# Designing a minibinder for a liver fluke thioredoxin domain

A tyrosine on a loop, near a helix bearing isoleucines and charged side chains, marks this site on thioredoxin domain-containing protein 17 from Fasciola. Our binder has 94 residues and meets the site with two helices. All structures and outcomes here are model predictions, not laboratory measurements.

Target sequence: MAPSNLLIITLLWTATYAENVIDAGGAVIPTPVKTKRELIDAIARNEGKRIFILFKGTPENGIQWCSDCRNAQPFIDDALRQLPSDCVFLTVHVGNLVEWKNADNEFRNIPDLNVDSVPTLVDYSRRRILNLEQNPNTQRIVSFFHGS

Starting binder: QFALSAADREYARRQWRRRKRRQRAYRREDLRQLRRLRRRMREIAQSGGGEDSEARRERRRQLYNTYRLIYFDMQQTEQENREADAEFRRAMRQ

This is the structural model for those sequences.
Amino acid sequence: MAPSNLLIITLLWTATYAENVIDAGGAVIPTPVKTKRELIDAIARNEGKRIFILFKGTPENGIQWCSDCRNAQPFIDDALRQLPSDCVFLTVHVGNLVEWKNADNEFRNIPDLNVDSVPTLVDYSRRRILNLEQNPNTQRIVSFFHGS
Amino acid sequence: QFALSAADREYARRQWRRRKRRQRAYRREDLRQLRRLRRRMREIAQSGGGEDSEARRERRRQLYNTYRLIYFDMQQTEQENREADAEFRRAMRQ
Repeated sequence: MAPSNLLIITLLWTATYAENVIDAGGAVIPTPVKTKRELIDAIARNEGKRIFILFKGTPENGIQWCSDCRNAQPFIDDALRQLPSDCVFLTVHVGNLVEWKNADNEFRNIPDLNVDSVPTLVDYSRRRILNLEQNPNTQRIVSFFHGS
Repeated sequence: QFALSAADREYARRQWRRRKRRQRAYRREDLRQLRRLRRRMREIAQSGGGEDSEARRERRRQLYNTYRLIYFDMQQTEQENREADAEFRRAMRQ
């Protein structure tokens, strides 16, 4: 019996898999932020990390009202597999359509963020914005994670 | 605005007291966070921490931005709280 072929295949598979995920140790926070208070607290808890914040519509009954948010989500999910290890990724649910269209929406009025559309990805640490309403693309988002 | 019944007044007082307790707790936490952020910024300025000087400057900038965010949010919240308190007092006088 020659178990070496199975061992070699297993070792090659393991080594290849490790290389593909070596730079994907970043923290994706699973609980969405729903208030400005929660966002501020999350930013403060993650001091010392690069912080990325996705602003998107709040799903109701499991249904996302924002079509651009729905279109972008698969590319965002794919890009998150490559979130660098020094980064944290937060998701903000800005409200339903009525709440988001209100100019007094608290997420439209956060100092220094200038979020006026969804989906929007913010590099909080470097004050950069990526509008994902059009042309969502995994590589564009991954490049945004690495840019300065 | 319609005049409040005695029961409505008691309910409104209970809700106002709950709001005030929550406001005091948030203010305590915000002040704790502001002190923590100042301490962290001083620590980065005093030690290399194993990071290069550009990474250290960027981390300190992020802490300062977060300090500003908390500070200005506190000021806005306190103004909103003053306005809500005035509304409550007006309602209780009717």

Each design is compared with the parent, the best binder so far. Mutated residues always belong to the binder, and the residues they contact belong to the target.

Design 1. Problem: We put glutamate in place of Asp30, Arg68 and Leu69, and phenylalanine in place of Leu37. Asp30 and Arg68 form salt bridges with the target's Arg37 and Asp112, Leu69 rests on Ile40 and Tyr124, and Leu37 grazes Glu47. Does this make a weaker binder? Solution: Yes, it is predicted to be weaker, with no reliable pose. Charge on a hydrophobic patch and an acid facing Asp112 are plausible causes, though neither is tested alone.

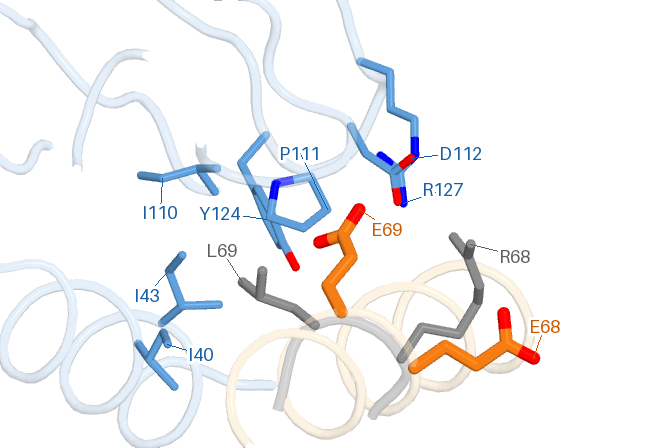
Glutamates 68 and 69 on the parent's pose near Ile40, Asp112 and Tyr124, with old side chains gray, new ones orange and target residues blue. Each close-up shows one of several predicted models, with close polar atoms joined by dashes; a bond that most other predictions lack is treated as absent in the text.

Design 2. Problem: Asn65, on the second helix, lies against the target's Arg127 and hydrogen-bonds to it. Could arginine in its place weaken the interaction? Solution: Unlikely; it should strengthen it, and this becomes the parent. Arg65 hydrogen-bonds to the backbone of Asp112 and Tyr124 and leans on Tyr124 and Arg127. That extra reach seems to outweigh the like charge nearby.

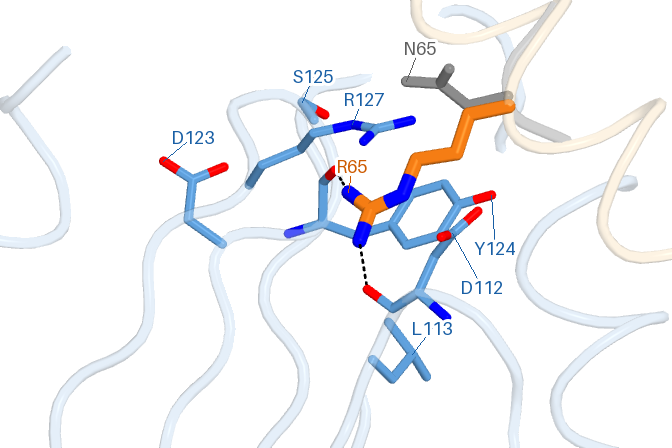
Arginine in place of Asn65, beside the target's Asp112, Tyr124 and Arg127.

Design 3. Problem: Thr77, farther along that helix, has no lasting target contact. Does glutamate in its place enhance affinity? Solution: Yes, predicted affinity rises, and we keep it. Glu77 forms a salt bridge with the target's Arg37, probably putting an idle position to work.

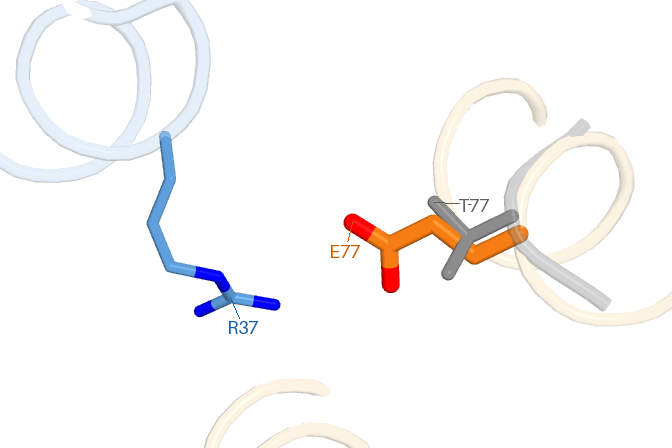
Glutamate in place of Thr77, with the target's Arg37.

Design 4. Problem: Asp73 pairs with the target's Lys36 and touches Ile40. Does leucine in its place make the binder less effective? Solution: No, it is predicted to be far more effective, and it carries forward. Leu73 nestles against Lys36, Arg37 and Ile40. Lysine and arginine have long hydrocarbon stems, and covering these and Ile40 with a nonpolar side chain is apparently worth more than the salt bridge.

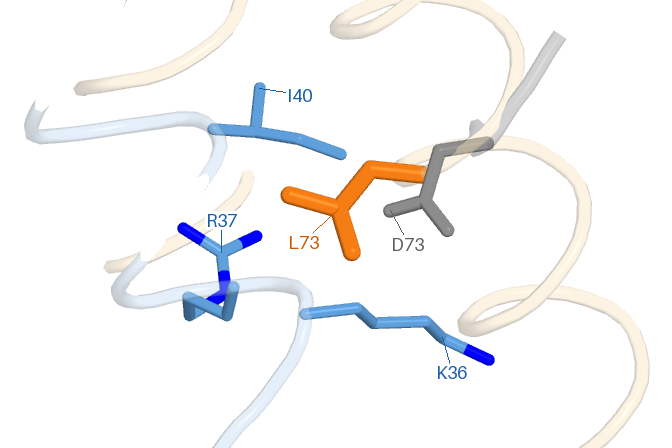
Leucine in place of Asp73, among the target's Lys36, Arg37 and Ile40.

Design 5. Problem: We try tryptophan in place of Tyr26, arginine in place of Leu37, histidine in place of Gln62 and isoleucine in place of Phe72. The old residues respectively touch the target's Arg37, Glu47 (lightly), the Glu47 backbone plus Tyr124 and Ser125, and Pro111. Would swapping improve on the parent? Solution: No, it is a predicted setback. The binder's new arginine pairs with Glu47, but His62 holds only Ser125, and the binder's Arg36 and Thr66 lose contacts. Those losses may outweigh the gain.

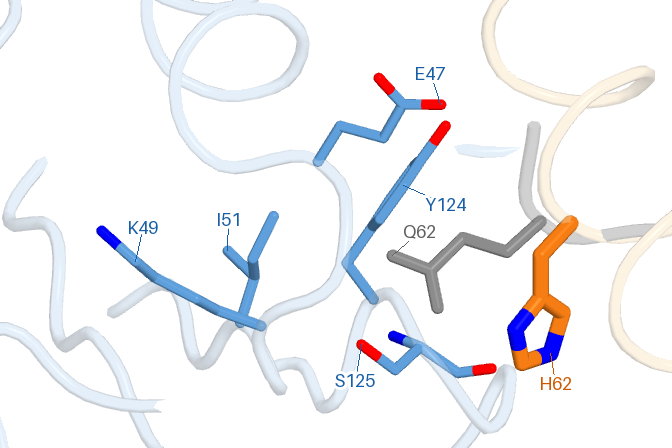
Histidine in place of Gln62, near the target's Glu47, Tyr124 and Ser125.

Design 6. Problem: Consider histidine in place of Gln33, a first-helix residue without a steady partner. Does it raise, lower or preserve binding? Solution: It preserves predicted binding, so the parent stays. His33 hydrogen-bonds to the target's Asp41 and touches Ala44, but these contacts evidently add little.

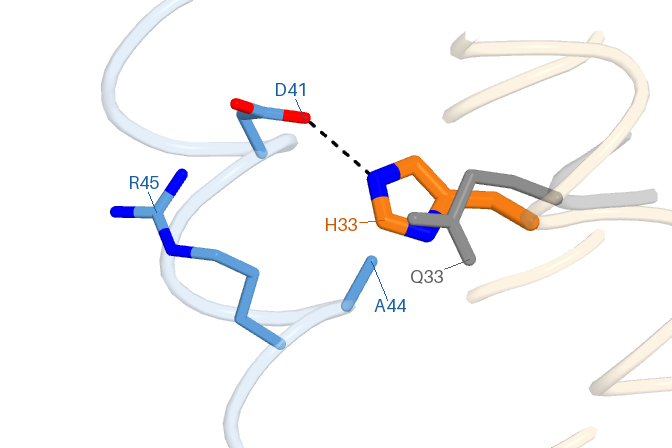
Histidine in place of Gln33, with the target's Asp41, Ala44 and Arg45.

Design 7. Problem: Arg38, also on the first helix, stays clear of the target. Does glutamate in its place make a weaker binder? Solution: No, predicted binding is essentially unchanged, and we keep the parent. Glu38 finds no partner either, which probably explains why reversing the charge matters so little.

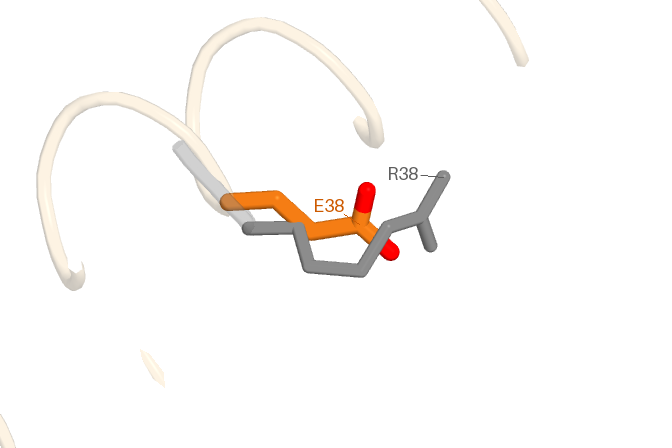
Glutamate in place of Arg38, with no target residue close enough to draw.

Design 8. Problem: Ile70 only brushes the target's Ile40 and Ala44. Could phenylalanine in its place weaken the interaction? Solution: Unlikely; it should stay similar, and the parent stands. The ring settles against both residues, so there seems to be room here but little reward for filling it.

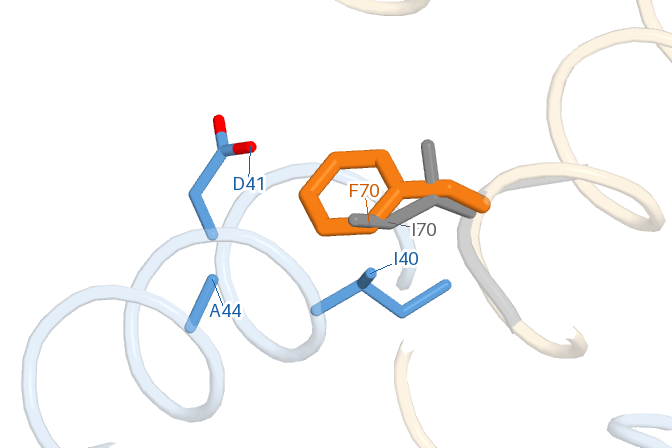
Phenylalanine in place of Ile70, by the target's Ile40 and Ala44.

Design 9. Problem: Tyr26 lies against the target's Arg37. Does tryptophan in its place, alone this time, enhance affinity? Solution: No, predicted affinity is comparable, and we leave it out. The larger ring makes the same contact, suggesting that design 5 suffers from its other mutations or their combination.

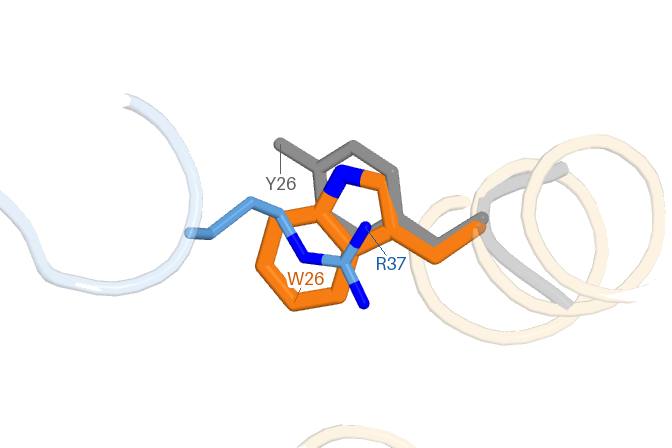
Tryptophan in place of Tyr26, with the target's Arg37.

Design 10. Problem: We put tryptophan in place of Asp30, leucine in place of Gln62, aspartate in place of Arg65 and isoleucine in place of Phe72. Asp30 pairs with the target's Arg37, Gln62 and Arg65 grip the loop around Tyr124, and Phe72 covers Pro111. Is the binder less effective? Solution: Yes, it is predicted to be far less effective, and has no dependable pose. Aspartate probably cannot replace Arg65's backbone hydrogen bonds, though any of the four mutations could contribute.

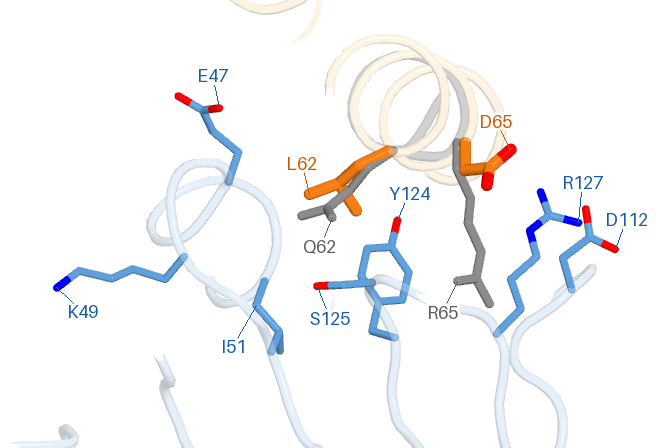
Leucine 62 and aspartate 65 on the parent's pose, near the target's Asp112, Tyr124, Ser125 and Arg127.

Design 11. Problem: Gln62 hydrogen-bonds to the target's Ser125 and the Glu47 backbone, and touches Tyr124. Would alanine in its place improve on the parent? Solution: No, it is predicted to be a lateral move, so glutamine stays. Ala62 hardly reaches the loop, while the binder's Arg65 trades some contacts for a bond to the Ser125 backbone. Gln62 looks dispensable despite its many contacts.

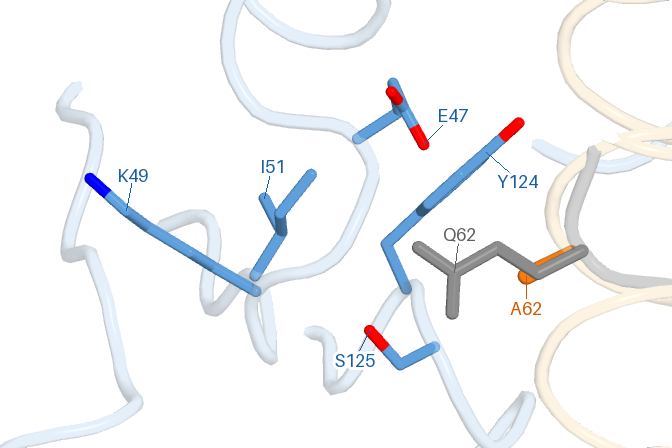
Alanine in place of Gln62, near the target's Glu47, Tyr124 and Ser125.

Design 12. Problem: Consider arginine in place of Tyr26, glutamate in place of Gln62, lysine in place of Leu73 and phenylalanine in place of Glu77. Gln62 contacts the target's Glu47, Tyr124 and Ser125, while the other three meet Arg37, with Leu73 also covering Lys36 and Ile40. Does binding rise, fall or hold? Solution: Predicted binding falls sharply, and no convincing pose emerges. Adding two positive charges near Arg37 while removing an acid may cause repulsion, but no single mutation can be blamed.

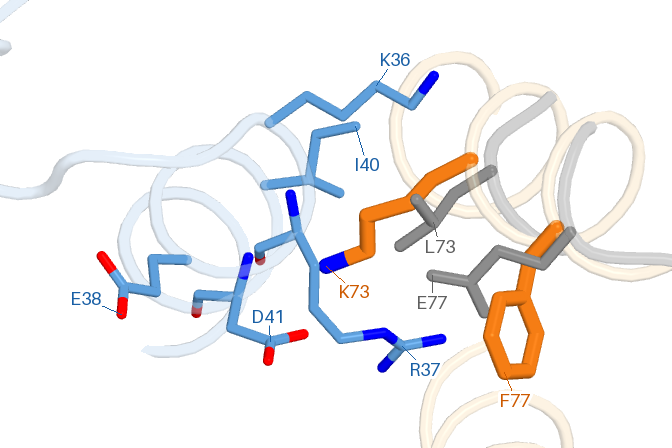
Lysine 73 and phenylalanine 77 on the parent's pose, near the target's Lys36, Arg37 and Ile40.

Design 13. Problem: We try asparagine in place of Tyr26, isoleucine in place of Glu29, methionine in place of Arg60 and valine in place of Ile70. Tyr26 touches the target's Arg37, Ile70 skims Ile40 and Ala44, and the others have no steady partner. Does this make a weaker binder? Solution: No, it is predicted to be stronger, and all four carry forward. Asn26 still touches Arg37, Ile29 grazes it, and the binder's Gln62 gains a bond to the Lys49 backbone. That bond also appears in neutral designs, so the contacts don't explain the gain.

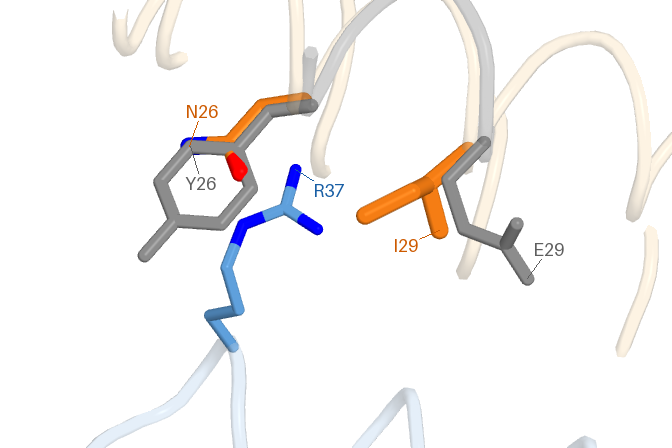
Asparagine in place of Tyr26 and isoleucine in place of Glu29, with the target's Arg37.

Design 14. Problem: We put asparagine in place of Glu58, glutamate in place of Arg65, phenylalanine in place of Thr66 and tyrosine in place of Leu69. Glu58 pairs with the target's Arg126, and the other three surround Tyr124, with Thr66 also against Ile43 and Ala44. Could this weaken the interaction? Solution: Yes, it likely weakens it greatly, and the pose becomes uncertain. Two new rings may crowd a snug spot, and Arg65 is lost too, so the causes cannot be separated.

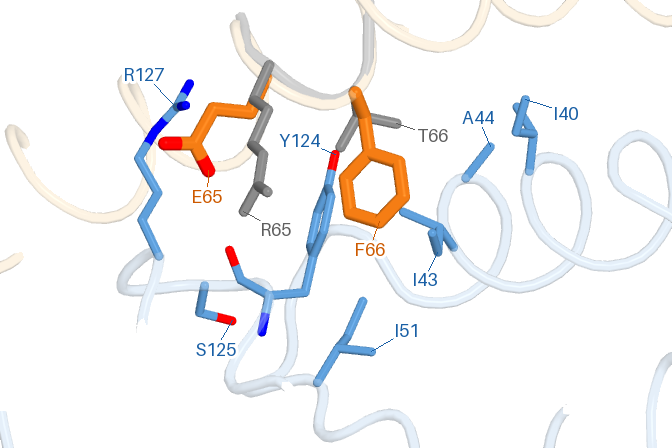
Glutamate 65 and phenylalanine 66 on the parent's pose, near the target's Ile43, Ala44, Tyr124 and Arg127.

Design 15. Problem: Leu63 rests on the target's Glu47. Does asparagine in its place enhance affinity? Solution: No, predicted affinity is comparable, and leucine stays. Asn63 keeps the contact, while the binder's Arg36 and Gln62 lose their bonds to Glu47, suggesting a forgiving edge of the site.

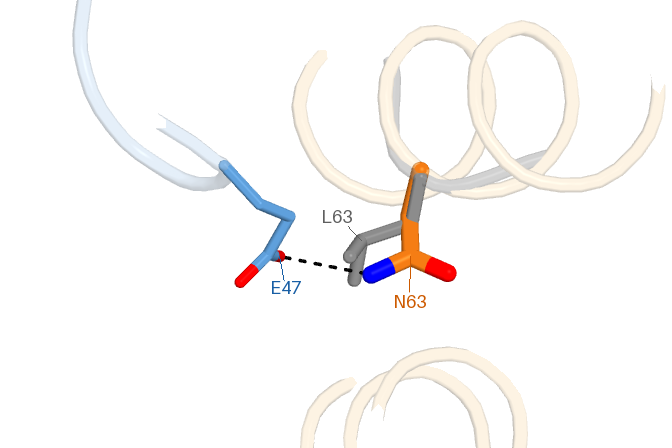
Asparagine in place of Leu63, with the target's Glu47.

Design 16. Problem: Leu69 sits against the target's Ile40 and Tyr124. Does isoleucine in its place make the binder less effective? Solution: Yes, far less effective in the prediction. Ile69 keeps Ile40 but meets Asp112 instead of Tyr124, and the binder's bonds to Glu47 and Lys49 disappear. Isoleucine is the same size but branches closer to the backbone, so shape is the likely issue.

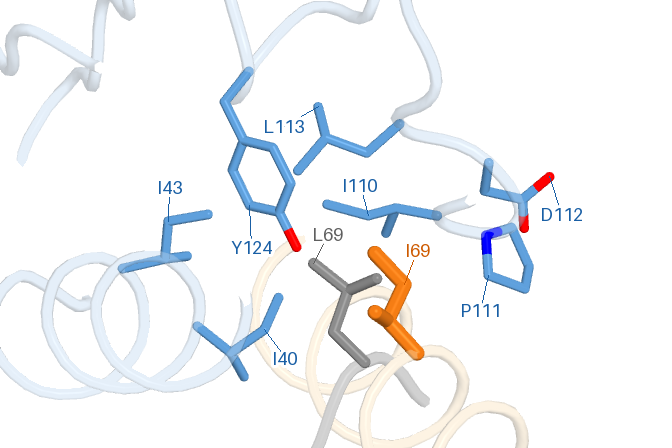
Isoleucine in place of Leu69, among the target's Ile40, Asp112 and Tyr124.

Design 17. Problem: We try glutamine in place of Leu31, histidine in place of Gln33, arginine in place of Glu58 and glutamate in place of Gln76. Leu31 has no steady partner, Gln33 skims the target's Asp41 and Ala44, Glu58 pairs with Arg126, and Gln76 grazes Lys36. Would swapping improve on the parent? Solution: Yes, it is a predicted improvement, and we keep all four. Glu76 pairs with Lys36, which the binder's Leu73 no longer touches. His33 bonds to Asp41 and rests on Ala44 and Arg45, while Arg58 lies against Arg126 despite their like charges. The new salt bridge may help, but only His33 has been tried alone, with no clear effect on an earlier parent.

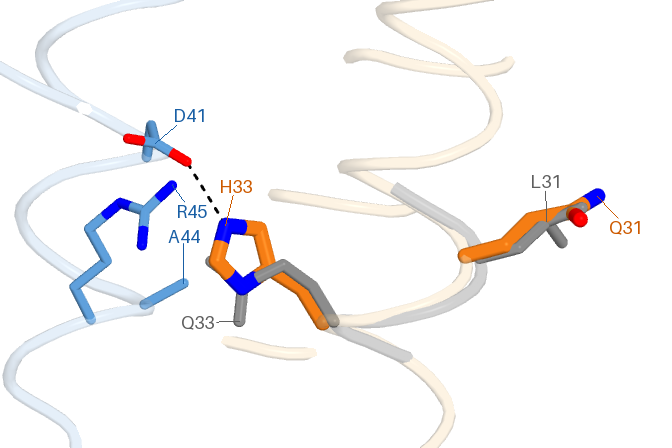
Histidine in place of Gln33 and glutamine in place of Leu31, with the old binder laid onto the new pose beside the target's Asp41, Ala44 and Arg45.

Design 17 is the best overall, combining its mutations with those of designs 2, 3, 4 and 13. It has a confidently modelled interface and is predicted to bind far better than the start.

Final binder: QFALSAADREYARRQWRRRKRRQRANRRIDQRHLRRLRRRMREIAQSGGGEDSEARRRRMRQLYRTYRLVYFLMQEEEQENREADAEFRRAMRQ

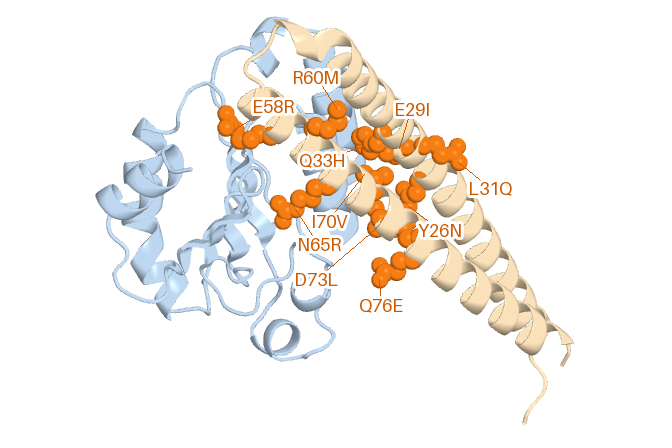
The final complex, with the target pale blue, the binder pale orange and side chains that differ from the start as orange spheres.

The predictions favor a hydrophobic center on the binder's second helix: leucine at 69, fitted against the target's Ile40 and Tyr124, and leucine at 73 over Ile40 and Arg37. Beside it, they favor arginine at 65 to reach the target's backbone, and glutamate at 77, and perhaps 76, to meet Arg37 and Lys36. Thr66 also contacts Tyr124, though it is never tested alone. Binder positions 26, 33, 38, 62, 63 and 70 tolerate the single mutations tried.

The clearest things to avoid are isoleucine at 69 and aspartate at 73. On the weaker evidence of grouped mutations, the predictions also disfavor acids at 65, 68 or 69, large rings at 66 or 69, and added positive charge facing the target's Lys36 and Arg37.